# Fitting a nanobody to a strand surface of ribosomal protein bL9

The site on bacterial large ribosomal subunit protein bL9 poses a mixed chemical problem. Its β-strands display a tryptophan and several aliphatic side chains right beside hydroxyl groups, with charged residues around the rim. A binder has to cover the greasy parts without leaving the polar groups short of partners.

Target sequence: MRVILRTDVPKLGKTGEICEVSAGYARNFLLPQHLAYPATPGAEAKVADEQRIKQRRVEKEHRSLLELAGQLRDVSLTIAVTVGAQDQLYGSVNEREIVEALKQEYSIELEEKNLKLEEPIRQLGVYRVPVRLAENVESMVTVWVVKSDGQHQS

Starting nanobody (VHH): QVKLEESGGGLVQAGRSLRLSCAASEHNFSSLNLGWFRQAPGKERESVAVIFSRGDYTSYADSVKGRFTISRDNAKKTLYLQMNSLKPEDTAVYYCAAHRPSRGSRLSWGQGTQVTVSS

Here is the predicted structure of the unmutated complex.
């Protein structure tokens, strides 16, 4: 008798697997306890459709991350800072400021853990900051740390 | 965005000099922050030098300080990189880049020019 598992059943199979079992095992254990249901042609078609939908969702998410990775490589942030003598920052630019700028200026939402900034930025300049979106999806953002307009002298 | 075209790359002997140029198609060139980047085979593109739109600020990668000089000519809408005392490790494709300091700005890149430094 063929059944489709509703849940992981130890030593038999995983949720959604089609298993061949004795009719007695199905009727006296699996079906009454709602651990499985009969593998009718309609039930098999439903399981196949659900797996297809899940796979499409995973593929869509991966494509969205790759598209975001491409967008990030084109991003060029301006972070204006106040500096003291020798153009040293009074504070620093860290992951928080970069994440906030991405959200405010580009409507791109990242978490601080996505940015691979080894240490806070303490000098003016341009920085290429690595971004990890997933295990195998990586990107970069370009950050221009500049003087605030009120500090420029002719 | 801004159209950028690099020139001046080539094969050069270590210890010699090379000057890169980058022509920009931009009415408001003087408002741009500009930079030179380079990419060696198998590595990510890295900043080499930057020159800001307002005034005198320049910044250089440590590996090129004292050897490279970035400059701009706003009348000619051209960015320059003077590369002196070239070393084999300076071998890379060099890109000019333009950054408009405005919300939602995207970095504009040139197509790159190959610089090869032989020992």
């Amino acid at each position: 008798m063929r059944v489709i598992l509703r849940t992981d059943v130890p030593k038999l199979g995983k949720t959604g697997e089609i298993c061949e079992v004795s009719a007695g095992y199905a009727r006296n254990f699996l079906l009454p306890q709602h651990l499985a249901y009969p593998a009718t042609p309609g039930a098999e078609a439903k399981v196949a459709d659900e797996q297809r939908i899940k796979q499409r969702r995973v593929e869509k998410e991966h494509r969205s991350l790759l598209e975001l990775a491409g967008q990030l490589r084109d991003v060029s942030l301006t972070i204006a800072v106040t500096v003291g003598a020798q153009d040293q920052l009074y504070g620093s630019v860290n992951e928080r400021e970069i994440v906030e700028a991405l959200k405010q200026e580009y409507s791109i939402e990242l978490e601080e853990k996505n940015l691979k900034l080894e240490e806070p930025i303490r000098q003016l300049g341009v920085y290429r900051v690595p971004v990890r979106l997933a295990e195998n999806v990586e990107s970069m953002v370009t950050v221009w740390v500049v003087k605030s307009d009120g500090q420029h002298q002719s | 965005q801004v159209k950028l075209e690099e020139s001046g790359g080539g094969l050069v002997q270590a210890g010699r000099s090379l000057r890169l140029s980058c022509a920009a198609s931009e009415h408001n060139f003087s408002s741009l922050n500009l930079g030179w980047f380079r990419q060696a085979p198998g590595k990510e593109r890295e900043s080499v030098a930057v020159i800001f739109s307002r005034g005198d600020y320049t910044s250089y990668a440590d590996s090129v300080k004292g050897r490279f000089t970035i400059s701009r000519d706003n009348a000619k809408k051209t960015l320059y990189l003077q590369m002196n005392s070239l070393k084999p490790e300076d071998t890379a494709v060099y890109y000019c880049a333009a950054h408009r300091p405005s919300r939602g700005s995207r970095l504009s890149w040139g197509q790159g020019t190959q610089v090869t430094v032989s020992s």

Numbering runs sequentially along each chain, with no antibody scheme. All structures and effects on binding here come from a prediction model, not from measurement. Each variant is compared with its parent, the best design up to that point.

## Arg103→Thr

The Arg103→Thr variant is predicted to bind less tightly than the parent. In the binder's CDR3, Arg103 lies against target Glu105 and hydrogen-bonds to the backbone of Gln104. Threonine keeps the Glu105 contact but loses the hydrogen bond, probably for lack of reach. It also removes a positive charge beside an acidic residue.

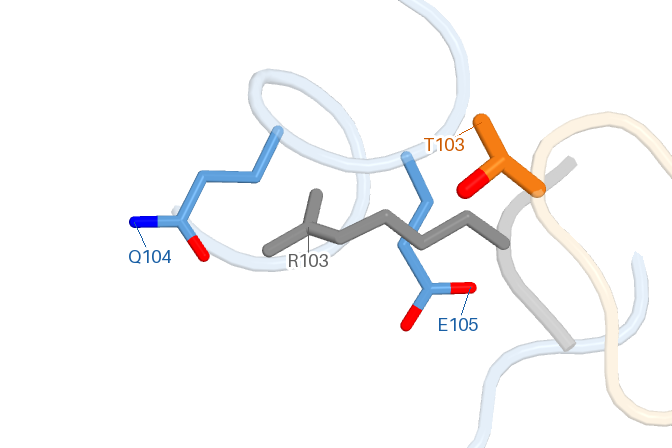
Arg103→Thr beside Gln104 and Glu105, with the old side chain gray, the new one orange and target residues blue. In every panel, a dashed line is a polar contact in that particular model; some don't hold up in repeat predictions, and the text doesn't count them.

## Arg103→Tyr

With Arg103→Tyr, predicted affinity slips. The model cannot place this variant reliably, so its contacts are unknown. Tyrosine is longer than threonine but also uncharged, and the two results suggest that this spot prefers a flexible, positive side chain.

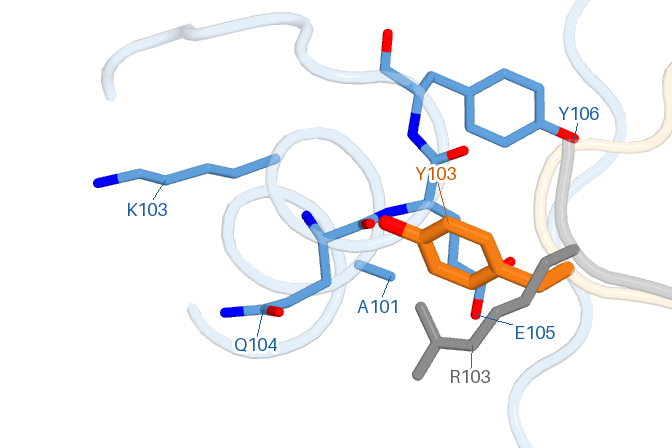
Arg103→Tyr overlaid on the parent's pose, near target Gln104, Glu105 and Tyr106.

## Ser102→Arg

The Ser102→Arg variant is predicted to be about as good a binder as the parent. Ser102 in CDR3 has no steady target contact, and arginine only grazes target Thr78. A salt bridge appears elsewhere, between binder Arg54 and target Asp149, without a net benefit. The swap is not kept.

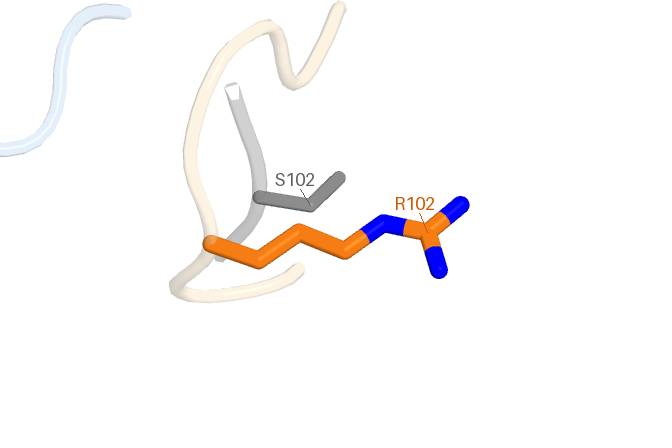
Ser102→Arg, with no target residue close enough to be drawn.

## Tyr57→Pro

Given Tyr57→Pro, the nanobody is predicted to bind worse. Tyr57 in CDR2 rests on target Asp87 and Leu124 and hydrogen-bonds to the Leu124 backbone. Proline retains only the packing on Leu124. A new hydrogen bond from the backbone of binder Arg45 to target Arg128 apparently does not compensate.

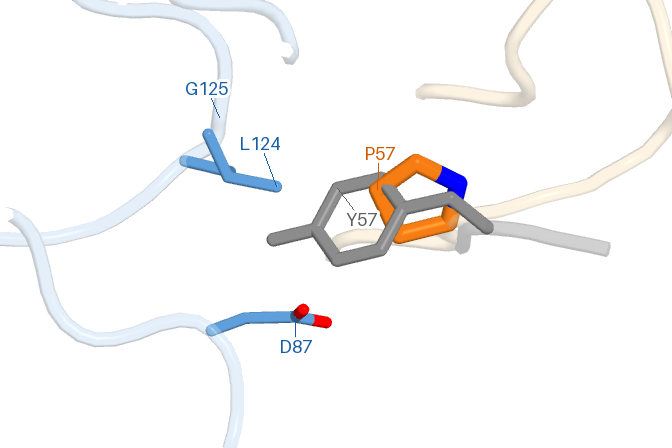
Tyr57→Pro near target Asp87, Leu124 and Gly125.

## Leu107→Trp

When Leu107→Trp is introduced, the modelled complex is far weaker. Leu107 in CDR3 sits against target Ser76, Thr142 and Trp144, and its backbone hydrogen-bonds to that of Asp74. No dependable pose emerges with tryptophan, whose double ring may be too large for this space.

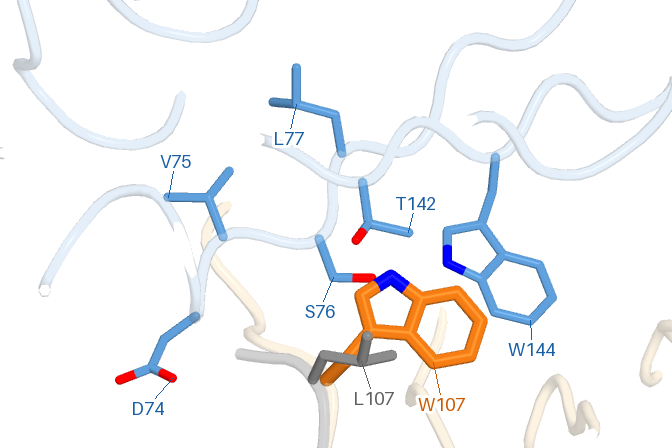
Leu107→Trp overlaid on the parent's pose, among target Asp74, Ser76, Thr142 and Trp144.

## Tyr57→Ile

Per the model, Tyr57→Ile probably impairs recognition of the target. The binding geometry becomes uncertain. Like proline, isoleucine lacks tyrosine's aromatic ring and hydroxyl, so hydrophobic character alone seems insufficient beside target Asp87 and Leu124.

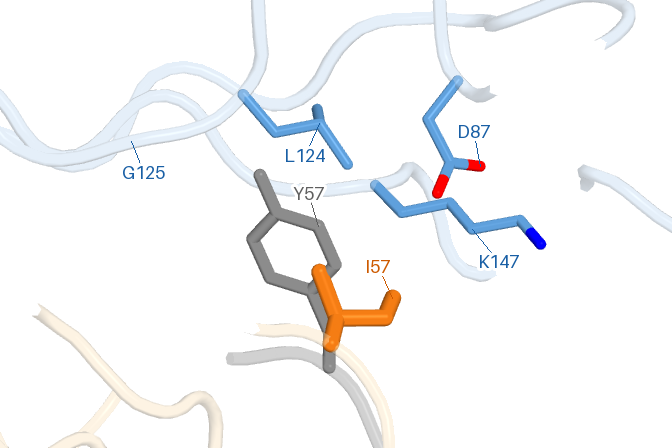
Tyr57→Ile near target Asp87, Leu124, Gly125 and Lys147.

## Val50→Ile

The Val50→Ile variant is expected to bind less tightly than the parent. Val50 in CDR2 nestles against target Val126 and Trp144. Isoleucine adds just one carbon, yet the model no longer settles on a pose, which hints at a snug fit with little spare room.

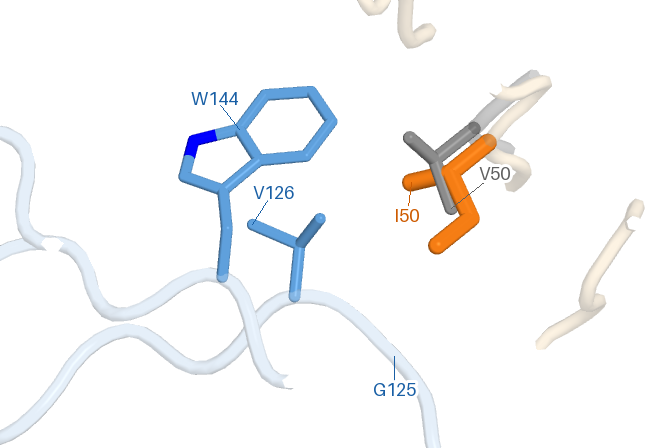
Val50→Ile beside target Gly125, Val126 and Trp144.

## Phe52→Ala

Predicted affinity drops with Phe52→Ala. The CDR2 phenylalanine covers target Gly125, Trp144 and Val146. The alanine variant cannot be positioned with confidence, but a methyl group would presumably leave much of this nonpolar patch uncovered.

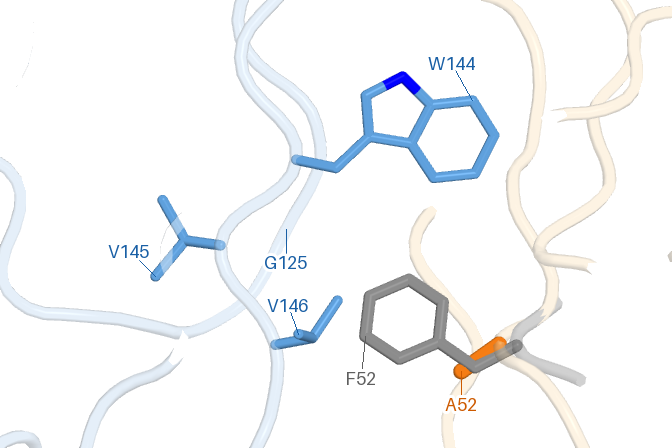
Phe52→Ala facing target Gly125, Trp144 and Val146.

## Leu34→His + Pro101→Gly

Against the parent, Leu34→His + Pro101→Gly is computed to be the weaker binder. Before and after, binder position 34 in CDR1 only brushes target Trp144, and position 101 in CDR3 only brushes Thr78. Binder His99 even gains a hydrogen bond to the backbone of target Ser76. The contacts do not explain the loss, and either swap could be responsible.

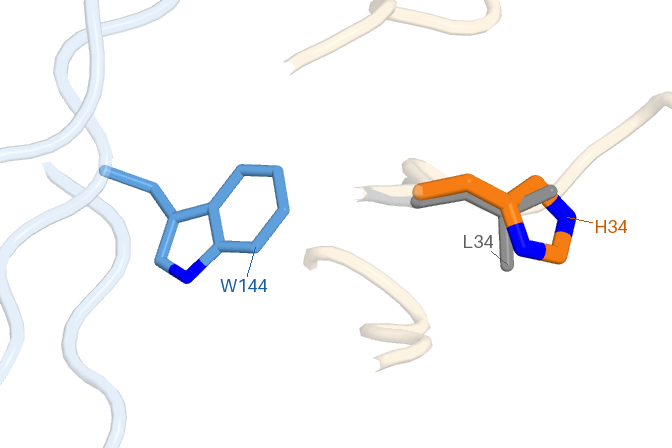
The Leu34→His swap of this pair, near target Trp144.

## Gly35→Trp + Gly104→Ala

With Gly35→Trp + Gly104→Ala, the nanobody is expected to bind far worse. Binder Gly35 in CDR1 sits at the edge of target Trp144, while Gly104 in CDR3 lightly touches Glu105 and Tyr106. The variant has no trustworthy pose. Tryptophan might crowd the interface, or alanine might restrict a turn that needs glycine, but the pair cannot separate these explanations.

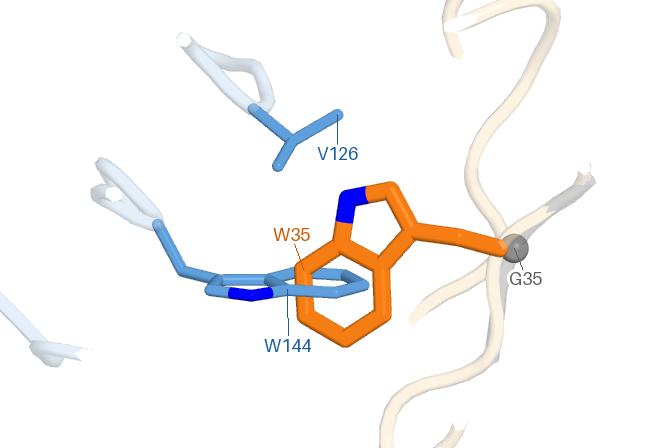
The Gly35→Trp swap overlaid on the parent's pose, near target Val126 and Trp144.

## Gly35→Asn + Phe52→Pro

Introducing Gly35→Asn + Phe52→Pro makes the computed complex much weaker. Its arrangement is also unresolved. Asparagine adds polar bulk beside target Trp144, while proline removes the ring covering Gly125, Trp144 and Val146 and constrains the CDR2 backbone. Either could do the damage.

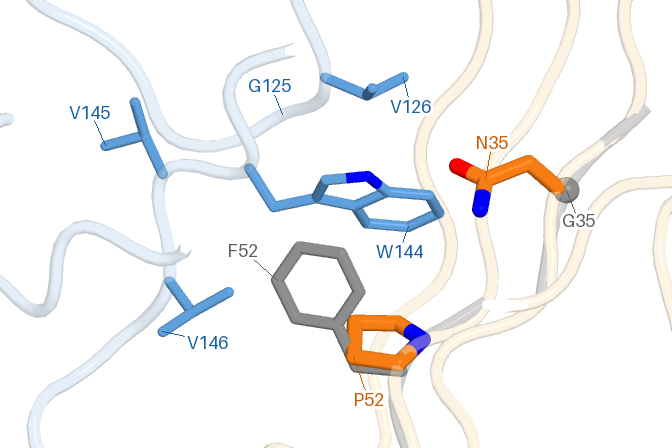
Gly35→Asn + Phe52→Pro overlaid on the parent's pose, near target Val126, Trp144 and Val146.

## Leu107→Asp

According to the model, Leu107→Asp probably enhances recognition of the target. Aspartate gives up leucine's packing on target Thr142 and the backbone hydrogen bond with Asp74. It stays against Ser76 and now hydrogen-bonds to both Ser76 and Trp144. A serine hydroxyl and an indole NH are natural donors for a carboxylate, so this spot seems to reward a compact acceptor over nonpolar bulk.

Other contacts change too. Binder His99 stops packing on target Ser76 but gains a hydrogen bond to Trp144, and binder Arg106 and Arg54 form salt bridges with target Asp74 and Asp149, respectively. This variant becomes the parent.

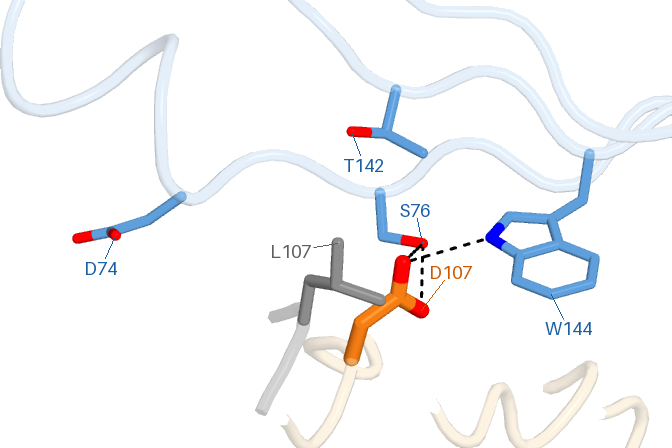
Leu107→Asp among target Asp74, Ser76, Thr142 and Trp144.

## Phe52→Glu + Ser105→Tyr

The Phe52→Glu + Ser105→Tyr variant is predicted to bind less tightly than its Asp107 parent. Glutamate keeps Phe52's contact with target Val146 but leaves Leu124, Gly125 and Trp144, hydrogen-bonding instead to His152 and the Lys147 backbone. In CDR3, Tyr105 only skims target Tyr106, much as serine does.

The pose shifts. Binder Tyr57 picks up target Lys147 and His99 regains its packing on Ser76, but binder Phe37, Glu44 and Ser47 lose their respective contacts with target Arg128, Arg73 and the Val126 backbone. A charge on the nonpolar patch is a plausible cause, though Tyr105 may contribute.

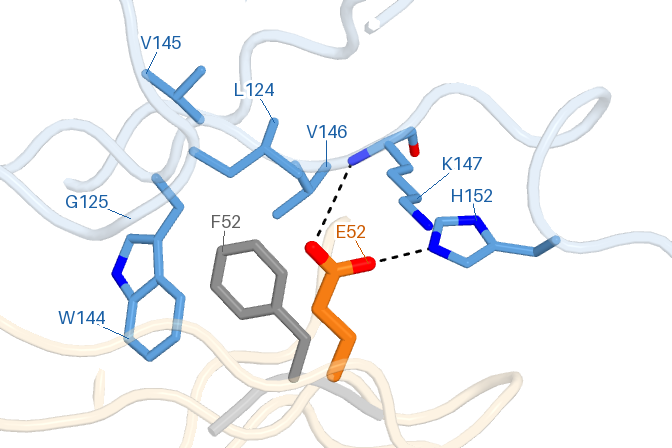
The Phe52→Glu swap of this pair, near target Trp144, Val146, Lys147 and His152.

## His99→Tyr + Ser105→Glu

Modelled affinity falls sharply with His99→Tyr + Ser105→Glu. In the parent, CDR3's His99 packs against target Trp144 and hydrogen-bonds to Ser76, Thr78 and Trp144, while Ser105 is peripheral. The model finds no convincing placement for the variant. Tyrosine probably cannot reproduce the imidazole's bonding geometry, and glutamate adds negative charge near an already acidic rim, so neither swap can be blamed alone.

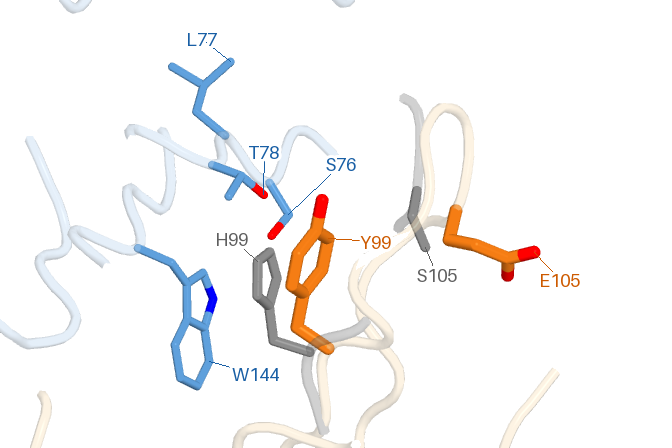
His99→Tyr + Ser105→Glu overlaid on the parent's pose, with target Ser76, Thr78 and Trp144.

## Leu34→Phe + Phe52→Leu

Compared with the parent, Leu34→Phe + Phe52→Leu is predicted to be the stronger binder. Leu52 lets go of target Gly125 but still covers Leu124, Trp144 and Val146, preserving the nonpolar packing. Phe34, like the leucine it replaces, has only a glancing contact with Trp144. These contacts offer no clear reason for the gain, and neither swap is tested alone. Both are kept.

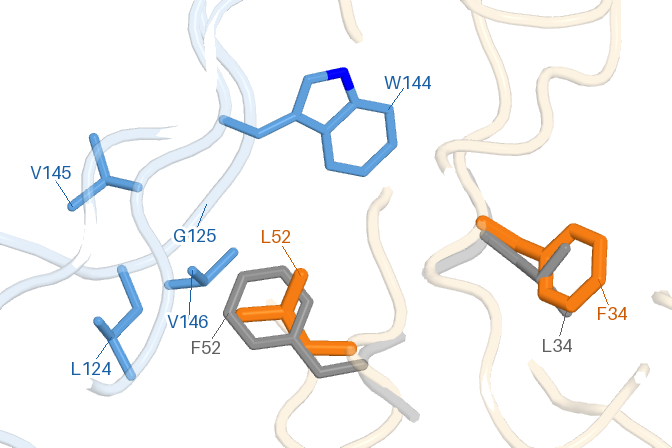
Leu34→Phe + Phe52→Leu near target Leu124, Trp144 and Val146.

## What this target wants from a binder

The best design combines Leu34→Phe + Phe52→Leu + Leu107→Asp. It is predicted to bind far better than the starting nanobody, with moderate confidence in the modelled interface.

Final sequence: QVKLEESGGGLVQAGRSLRLSCAASEHNFSSLNFGWFRQAPGKERESVAVILSRGDYTSYADSVKGRFTISRDNAKKTLYLQMNSLKPEDTAVYYCAAHRPSRGSRDSWGQGTQVTVSS

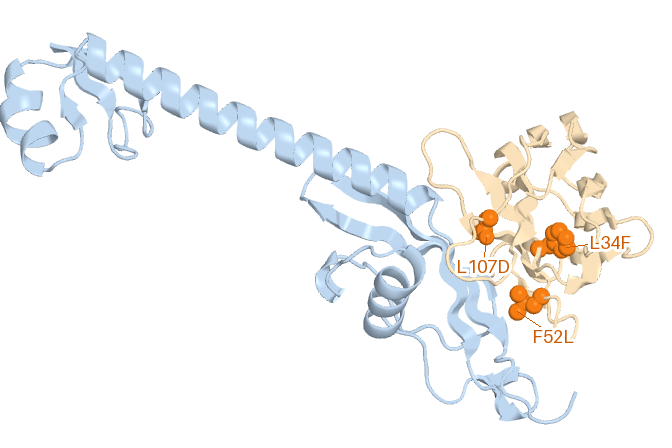
The final complex, with the target pale blue, the binder pale orange and the side chains that differ from the start as orange spheres.

The predictions favor treating target Trp144 as both a packing surface and a hydrogen-bond partner. Its nonpolar surroundings suit valine at binder position 50 and a substantial hydrophobic side chain at 52, best seen as leucine paired with Phe34. Its polar neighbors, Ser76 and Thr78, suit compact hydrogen-bonding groups: His99 reaches both, and Asp107 reaches Ser76.

At the rim, the model prefers Tyr57 against target Leu124 and Asp87, and Arg103 beside Glu105, although that arginine's hydrogen bond to Gln104 is absent from the final pose. Binder Arg54, Arg106 and Glu44 supply salt bridges, and framework Phe37 packs on target Val126 and Arg128, but none of these four is tested by a swap.

The predictions argue against extra bulk at binder positions 50 and 107, alanine at 52, and giving up Tyr57 or Arg103. With less certainty, because the evidence comes from paired swaps, they also discourage replacing Gly35 or His99 and putting proline or a negative charge at 52.